# A nanobody against EpsH: changes at the interface, trial by trial

The target is EpsH, a putative glycosyltransferase; the sequence used may be one domain of it.

Target sequence: MISVVVPTYNEEQNIERCLASLADQTVPRDTYEIIVVDGDSKDRTRELAEPLADKVFIQTSKRVGGARNDGAMAARGDIVATTDADCILPRDWVERIERNFAERDIVQLYGTVYPIEDSFRNRLSLLGANTFSRLGYHTRTIYFTLGCNTAFDREAFVRAGMYRCIDAGDDLEIAQRMRKLGKVYLDPGLKVGFSMRRYQQFGTLKSLWEWFYIVLRGGEAGGATYTQREYK

The binder is a nanobody, a single antibody domain that meets its target mainly through three loops, CDR1, CDR2 and CDR3. Residues are numbered sequentially along each chain.

Starting binder sequence: EVQLVESGGGLVQAGGSLRLSCAASGFTISAQIMTWYRQAPGKEREWVAAINYKGGAGYADSVKGRFTISRDNSKNTVYLQMNSLKPEDTAVYYCNVFARDDYDVLTEYWGQGTQVTVSS

Predicted structure:
């Protein structure tokens, strides 16, 4: 059984689309659960999510990592998958997670991204990000396990100590600890629709600098700076 | 092709009742989230109610206790039972779904709407 954790904060414009994509999967809807963990939104986010998920509650732990941890502790599934309220999940997303954990001896799975706002620039930017992620994986140097597109063996995740609930770097830091317990695997076919709207104001050089800076600092700073603007 | 057709609107006195229907075609509603919205003249479209695959429902505060959303999967139809209607419920009511198109792209679909008018 897979439990899908969806952290959210002030996402009334996006939460319905995200949850609709999660509800429409190639596996039967009653074989997985959807857990929405809200950052005490001030808009209609919780109201809109309530009928669309199996559980909806306000997080008690800090930051987005805290929301993922709170969701994992409320999960009934042996596998905890995480995404974000502004993402779109492909039809085969849950099926691919299930298949990877069934066929592989792994403790964490992650994948790739494609742009929701489809343009040549956005496609090029995310191609660059995916290429760095694949290079880091194949060289065994960096596991860029984006919280919007990763899944854990729940017991191993809890045993590793879960996310540290910090402003930046949670995604890379958790993979380092999970690797001590088992294999972290990249499935390039595990895709998530990623929103580029908050990054469209940045030039191409600045976008490359942000990604380069994240790599040099082990996943902290640049990318997490935009995440901090989305959460309290 | 995905289509949503609303019906059951009309003129009703305050305190009265109406039942709206949303007949879906081109997809099966059994696994889908189905939503009702409304738009009064000069106002933005507002969320009214939603129903999940198990029949779990949510309602806007302005209609809670008066409106009931339900589904009949055998007829591929969603209903909105509206009781104790008020003049402020006057609006065009729309059925909504996110469903995947022929290219497997998640697309938002709207019905044509049905007019509900509540007179005092």

Both the structures and the outcomes here are computed: models built each interface, and a score of those models predicted how well it binds. Nothing was measured.

In the starting model, CDR3 does much of the work. The binder's Phe98 rests on the target's Glu16, Arg17 and Ala20, and its Leu106 sits against Arg17, Ser21 and Ile88. Arg100 bonds to the backbone of Ser21, Asp24 and Leu89 and forms a salt bridge with Asp24, though it lies close to Arg91, which is also positive. Asp104 pairs with Arg91. In CDR1, Ile33 covers Ala23 and Leu52. In CDR2, Ala50 touches Pro51, Asn52 bonds to the backbone of Pro51, and Tyr53 lies on Arg29. From the framework, Tyr37 bonds to Glu16 and Trp47 rests on Glu47 and Leu48.

Each trial changes the parent sequence, meaning the best design so far.

Trial 1. The changes are Ala50 to Leu, Tyr53 to Phe and Ala57 to Ser, all in CDR2. The trio is strongly disfavored by the calculation, and the parent sequence stays. Ala50 sat on the target's Pro51, Tyr53 on Arg29, and Ala57 only grazed Pro51. The model finds no trustworthy placement for the new binder, so its contacts cannot be read. Leucine's extra bulk at 50 may crowd Pro51, but the trial does not separate the three.

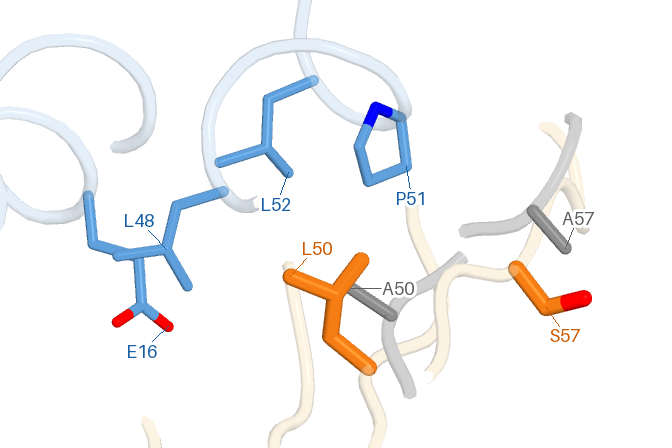
Close-up of Ala50 to Leu and Ala57 to Ser, with the target's Glu16, Leu48, Pro51 and Leu52; old side chains are gray, new ones orange and target residues blue. The close-ups each come from a single predicted structure, whose polar contacts are dashed; the discussion ignores those that don't recur across predictions.

Trial 2. Ala50 becomes Val in CDR2, and Arg100 becomes Lys in CDR3. This pair ranks far worse, so the parent is unchanged. Arg100 had held Asp24 by a salt bridge and bonded to three backbone positions on the target. Lysine keeps the positive charge but has fewer groups to bond with, which may cost some of that network. No reliable pose emerges to confirm this, and Val50 could share the blame.

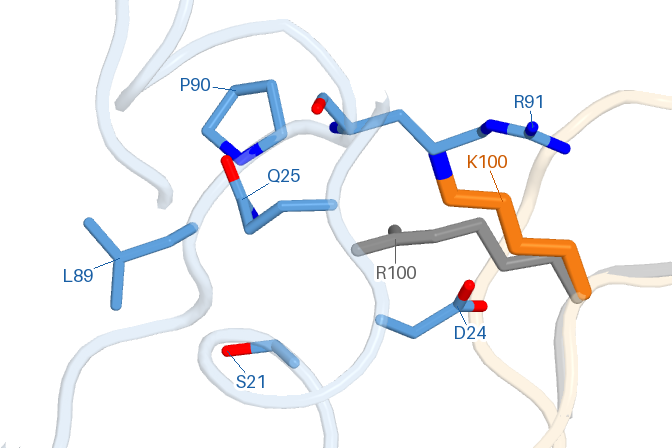
Close-up of Arg100 to Lys, the variant laid onto the earlier design's pose, with the target's Ser21, Asp24, Gln25, Leu89, Pro90 and Arg91.

Trial 3. Here Ile33 changes to Pro, Asn52 to Val and Phe98 to Ile. By the score the result is far inferior, and the parent is kept. These residues covered Ala23 and Leu52, bonded to the backbone of Pro51, and rested on Glu16, Arg17 and Ala20, respectively. Valine cannot make asparagine's side-chain hydrogen bond, and isoleucine lacks phenylalanine's flat ring; either loss could matter. The model is too unsure of the complex to say which.

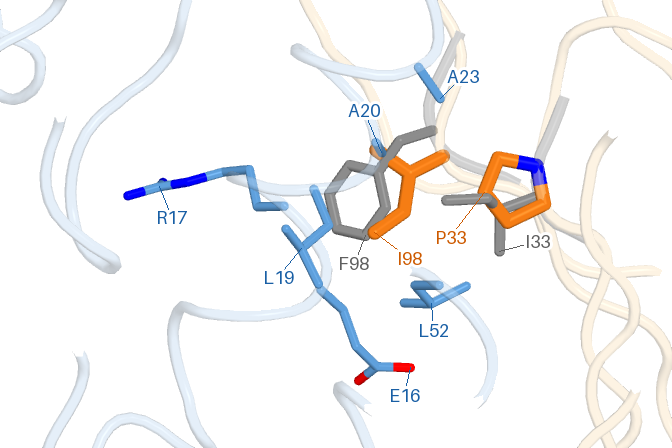
Close-up of Phe98 to Ile and Ile33 to Pro, with the target's Glu16, Arg17, Leu19, Ala20, Ala23 and Leu52.

Trial 4. Three CDR2 changes come together: Ala50 to Asn, Tyr53 to Gly and Tyr59 to Leu. They rank worse, and the parent carries on. This time the interface can be read. Asn50 trades Pro51 for a hydrogen bond to the backbone of Leu48 and contact with Leu52. Gly53 has no side chain to lay on Arg29, and Leu59 loses a faint touch on Glu47. Ile33 gains Ala20. The lost contacts at 53 and 59 may outweigh the gains.

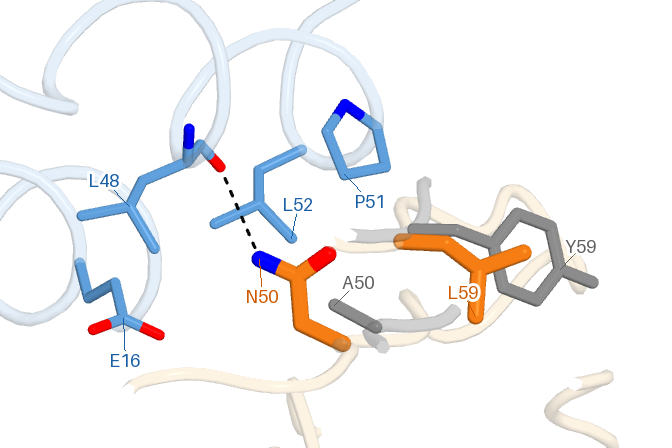
Close-up of Ala50 to Asn and Tyr59 to Leu, with the target's Glu16, Leu48, Pro51 and Leu52.

Trial 5. Tyr53 is changed to Glu and Phe98 to Thr. The calculation gives a large predicted loss, leaving the parent in place. Tyr53 had lain on the target's Arg29, and Phe98 on Glu16, Arg17 and Ala20. Glutamate could in principle attract Arg29, but Asp30 and Asp54 are nearby and would repel it. Threonine is much smaller than phenylalanine. With no dependable pose, the two effects stay entangled.

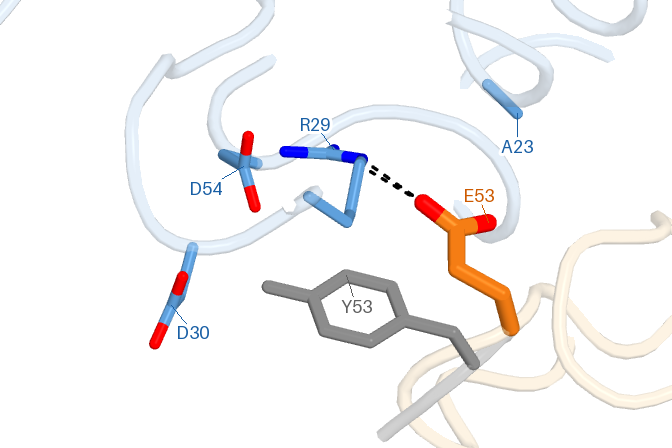
Close-up of Tyr53 to Glu, with the target's Ala23, Arg29, Asp30 and Asp54.

Trial 6. Phe98 to Thr returns, now paired with Ala57 to Ser. Again the variant ranks far lower, and the parent holds. Ala57 barely met Pro51, whereas Phe98 covered Glu16, Arg17 and Ala20. The shortened side chain at 98 is the likelier cause, since it has now accompanied two large losses with different partners. That remains an inference: Ser57 was also in an earlier failure, and the model settles on no firm interface.

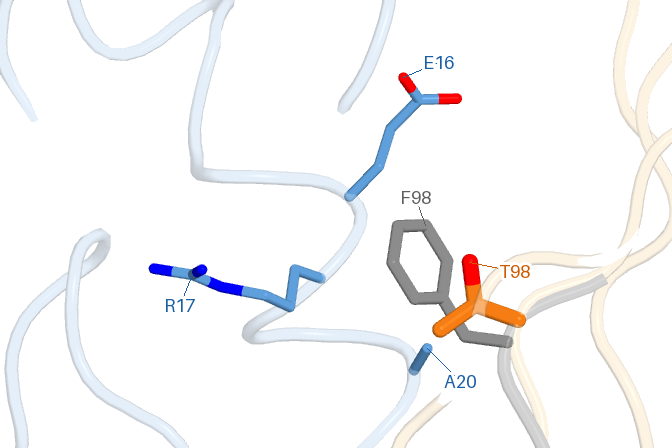
Close-up of Phe98 to Thr, with the target's Glu16, Arg17 and Ala20.

Trial 7. Gln32 becomes Lys in CDR1, and Arg100 becomes Tyr in CDR3. The pair is superior by the score and becomes the new parent sequence. Gln32 only brushed Asp24; Lys32 forms a salt bridge with it. Tyr100 gives up arginine's own salt bridge to Asp24 but still bonds to the backbone of Ser21 and Leu89, and it spreads over Ser21, Asp24, Pro90 and Arg91. Ala50 loses Pro51. A plausible reason is that the positive charge now meets Asp24 from position 32, while an uncharged ring faces Arg91.

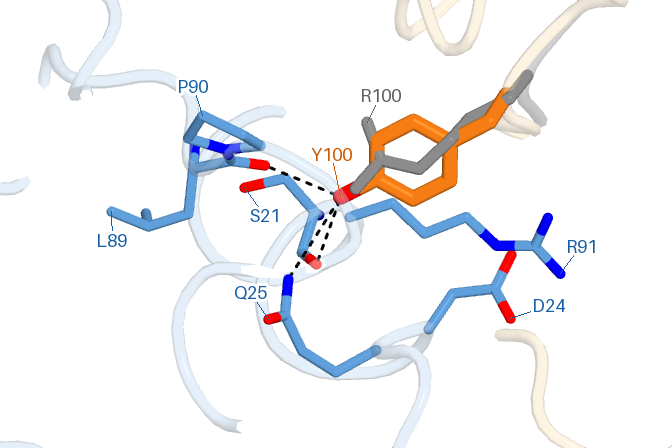
Close-up of Arg100 to Tyr, with the target's Ser21, Asp24, Gln25, Leu89, Pro90 and Arg91.

Trial 8. The changes are Ile33 to Pro, Asn52 to Gly and Phe98 to Tyr. The trio ranks level with the parent, which is therefore retained. Pro33 keeps Ala23 and Leu52 and adds Ala20, and Tyr98 still covers Arg17 and Ala20. Gly52 loses the bond to the backbone of Pro51. Ala31 gains Arg29, and Tyr53 gains Asp30. The lost hydrogen bond may roughly cancel the added contacts.

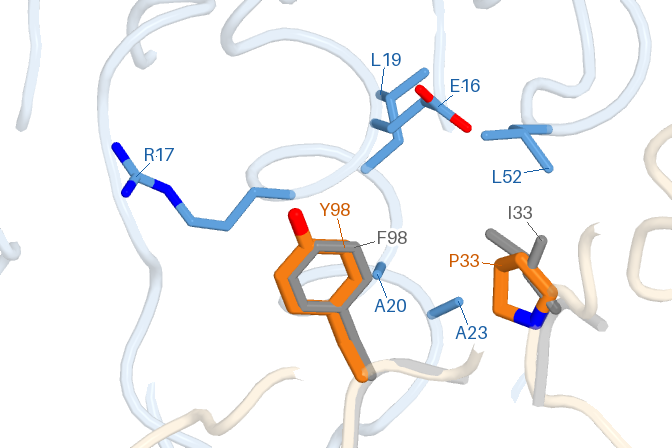
Close-up of Ile33 to Pro and Phe98 to Tyr, with the target's Glu16, Arg17, Leu19, Ala20, Ala23 and Leu52.

Trial 9. Three CDR3 positions change: Phe98 to Tyr, Tyr100 to Pro and Asp102 to Ser. The outcome is a large predicted loss, and the parent stays. Tyr100 had bonded to Ser21 and Leu89 and covered four target residues; proline has neither the ring nor the hydroxyl. That makes it the leading suspect, since Tyr98 has just appeared without harm and Asp102 had no steady contact. The pose itself is not trustworthy.

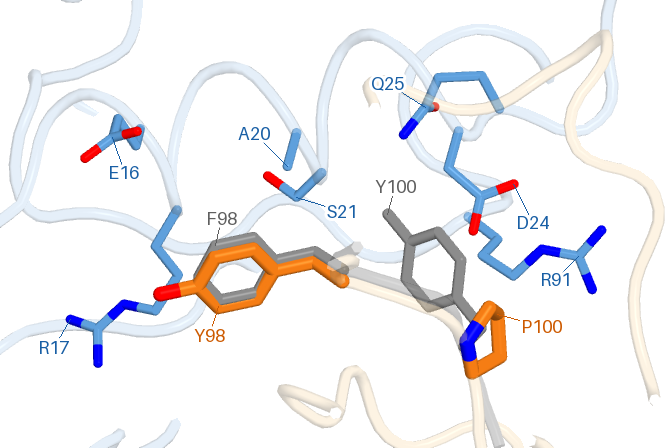
Close-up of Tyr100 to Pro and Phe98 to Tyr, with the target's Glu16, Arg17, Ala20, Ser21, Asp24, Gln25 and Arg91.

Trial 10. Lys32 changes to His, Tyr53 to Ser and Asp104 to Thr. The result ranks worse, so the parent remains. His32 merely grazes Asp24, where lysine made a salt bridge. Ser53 no longer reaches Arg29. Thr104 gives up the salt bridge with Arg91 but meets Pro90 and Tyr114, with a backbone hydrogen bond to Tyr114. Tyr103 also gains Thr26 and Arg91. Losing two salt bridges may cost more than these contacts return.

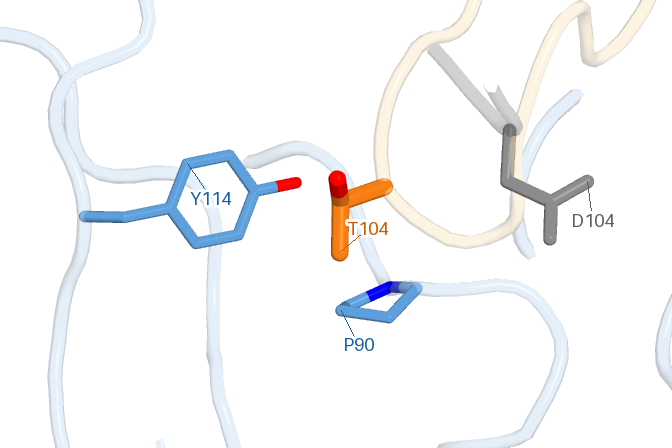
Close-up of Asp104 to Thr, the old binder laid onto the new pose, with the target's Pro90 and Tyr114.

Trial 11. Ala31 to Asn, Ile33 to Val and Phe98 to Pro are tried together. They are heavily disfavored by the calculation, and the parent is untouched. Ala31 scarcely met Ala23 and Asp24, Ile33 covered Ala23 and Leu52, and Phe98 lay on Arg17 and Ala20. Valine is only slightly smaller than isoleucine, so losing the aromatic ring at 98 looks the more serious change. The model offers no settled pose to test that.

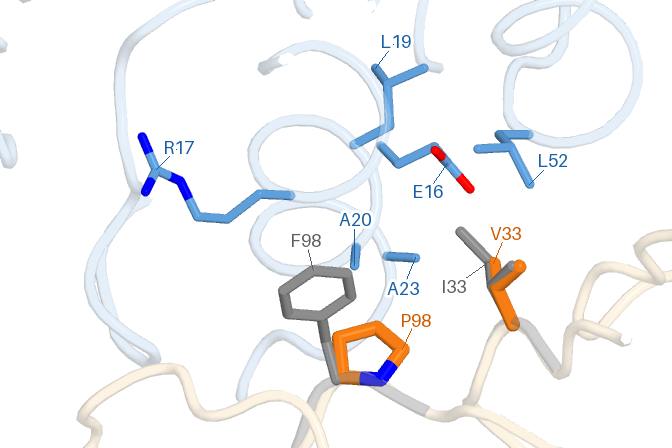
Close-up of Ile33 to Val and Phe98 to Pro, the variant laid onto the earlier design's pose, with the target's Glu16, Arg17, Leu19, Ala20, Ala23 and Leu52.

Trial 12. The changes are Ala57 to Ile, Phe98 to Ser and Leu106 to Lys. Far inferior by the score, the variant is dropped. Leu106 had sat against the target's Arg17, Ser21 and Ile88. Lysine would bring a positive charge to a spot lined by Ile88 and the like-charged Arg17, while serine offers little to cover Arg17 and Ala20. Both seem unfavorable, but no clear interface is predicted and neither is isolated.

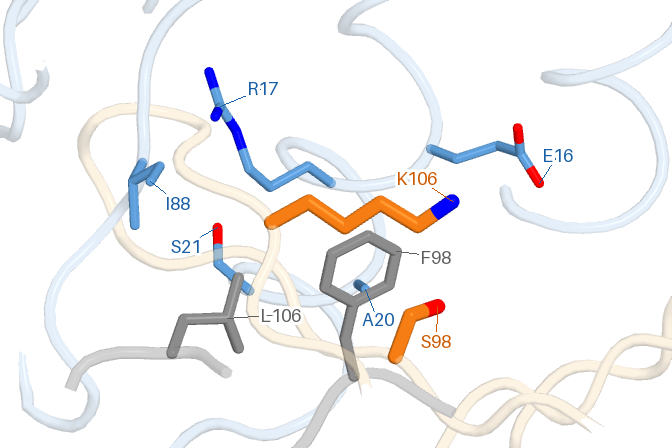
Close-up of Leu106 to Lys and Phe98 to Ser, the variant laid onto the earlier design's pose, with the target's Glu16, Arg17, Ala20, Ser21 and Ile88.

Trial 13. Gly56 becomes Lys, Phe98 becomes Tyr and Tyr103 becomes Thr. This combination ranks better and is the new parent sequence. Gly56 barely met Pro51; Lys56 covers it and bonds to the backbone of Glu50 and Ala53. Tyr98 keeps Arg17 and Ala20, and position 103 has no steady contact before or after. The new reach of Lys56 is the most visible reason for the gain, though the trial does not isolate it.

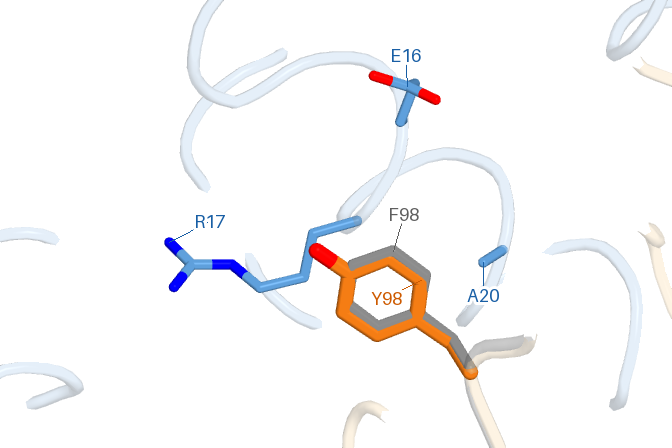
Close-up of Phe98 to Tyr, with the target's Glu16, Arg17 and Ala20.

Trial 14. Gly58 is changed to Thr, Tyr100 to Phe and Leu106 to Ile. The variant ranks far lower, and the parent persists. Phe100 keeps Ser21, Asp24 and Arg91 but loses Pro90 and both backbone hydrogen bonds, as expected without a hydroxyl. Ile106 loses Arg17. Thr58 gains Glu50 and Pro51, yet Lys56 loses Pro51 and its bond to Glu50. Tyr98 gains Glu16, while Ile33 loses Ala23. The missing hydroxyl at 100 may matter most.

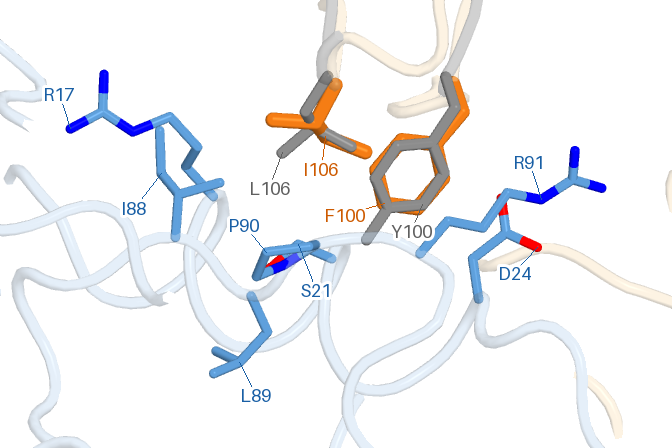
Close-up of Tyr100 to Phe and Leu106 to Ile, with the target's Arg17, Ser21, Asp24, Ile88, Leu89, Pro90 and Arg91.

Trial 15. Lys32 changes to Arg, and Tyr98 to Gln. The pair is a predicted loss, and the parent is kept. Arg32 preserves the salt bridge with Asp24 but sits near the like-charged Arg91. Gln98 still touches Arg17 and Ala20, without an aromatic ring. Nearby, Tyr100 swaps its bond to the backbone of Ser21 for a bond from its own backbone to Asp24, and Tyr53 gains Asp30. The missing ring is one possible reason.

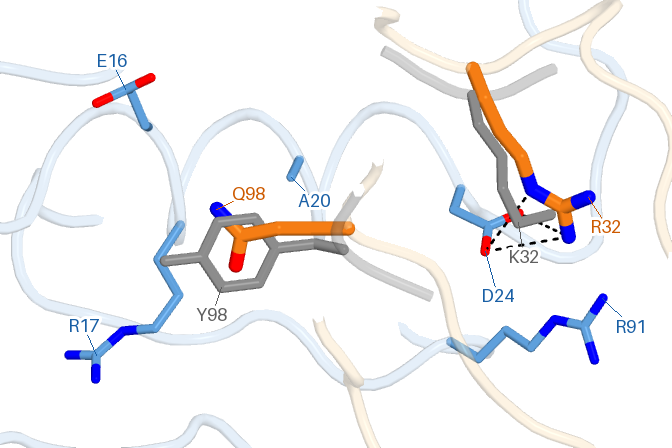
Close-up of Tyr98 to Gln and Lys32 to Arg, with the target's Glu16, Arg17, Ala20, Asp24 and Arg91.

Trial 16. The changes are Ile33 to Pro, Tyr53 to Ser and Asp101 to Glu. Together they are favored by the calculation and enter the parent sequence. Pro33 keeps Ala23 and Leu52 but not Ala20. Ser53 only skims Arg29, and position 101 has no steady contact either way. Ala50 regains Pro51, but Asp104 loses its salt bridge with Arg91, and Lys32 and Lys54 now lie near Arg91 and Arg29. These contacts do not explain the gain.

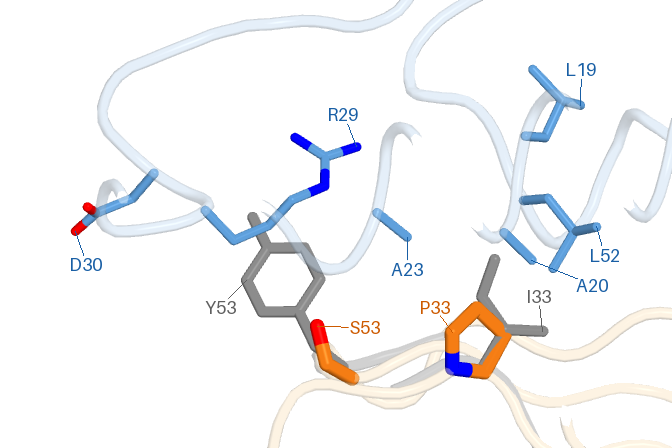
Close-up of Ile33 to Pro and Tyr53 to Ser, with the target's Leu19, Ala20, Ala23, Arg29, Asp30 and Leu52.

The last parent is the best design overall, and it ranks far better than the start.

Final binder sequence: EVQLVESGGGLVQAGGSLRLSCAASGFTISAKPMTWYRQAPGKEREWVAAINSKGKAGYADSVKGRFTISRDNSKNTVYLQMNSLKPEDTAVYYCNVYAYEDTDVLTEYWGQGTQVTVSS

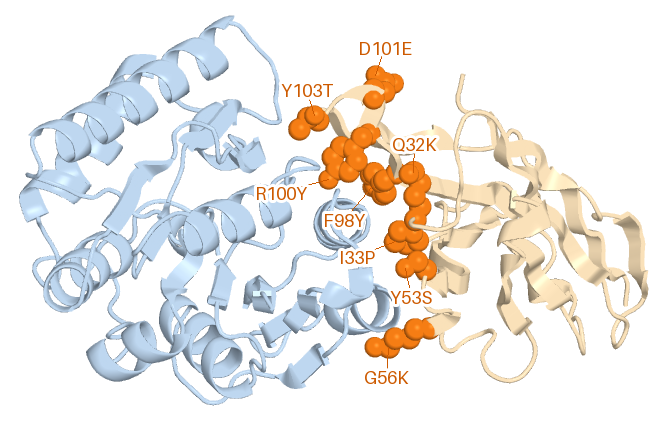
The whole final complex, with the target pale blue, the binder pale orange and the side chains that differ from the start shown as orange spheres.

What this target wants from a binder, as far as the predictions show, is a mix of aromatic cover and well-placed charge. Position 98 favors an aromatic ring over Arg17 and Ala20: Phe and Tyr both serve, while every trial with Thr, Ile, Pro, Ser or Gln there ranks lower. Position 100 favors Tyr, whose ring covers Asp24 and Arg91 while its side chain bonds to the backbone of Ser21 and Leu89; the trials with Lys, Pro or Phe all rank far lower. Leu106 suits the spot by Arg17 and Ile88, and Ile or Lys there appears only in large losses.

Positive charge helps where it can meet acid. Lys32 pairs with Asp24, and Lys56 reaches Glu50 and Ala53, ending with a salt bridge to Glu50. Position 50 is best left as a small Ala beside Pro51, since Leu, Val and Asn all come with losses. Position 33 accepts Ile or Pro. Position 53 seems less demanding: Ser appears in both a loss and a gain.

The predictions advise against shrinking the ring at 98, removing the hydroxyl at 100 or placing a charge at 106. Because the changes always came in groups, these remain well-supported suspicions rather than isolated effects.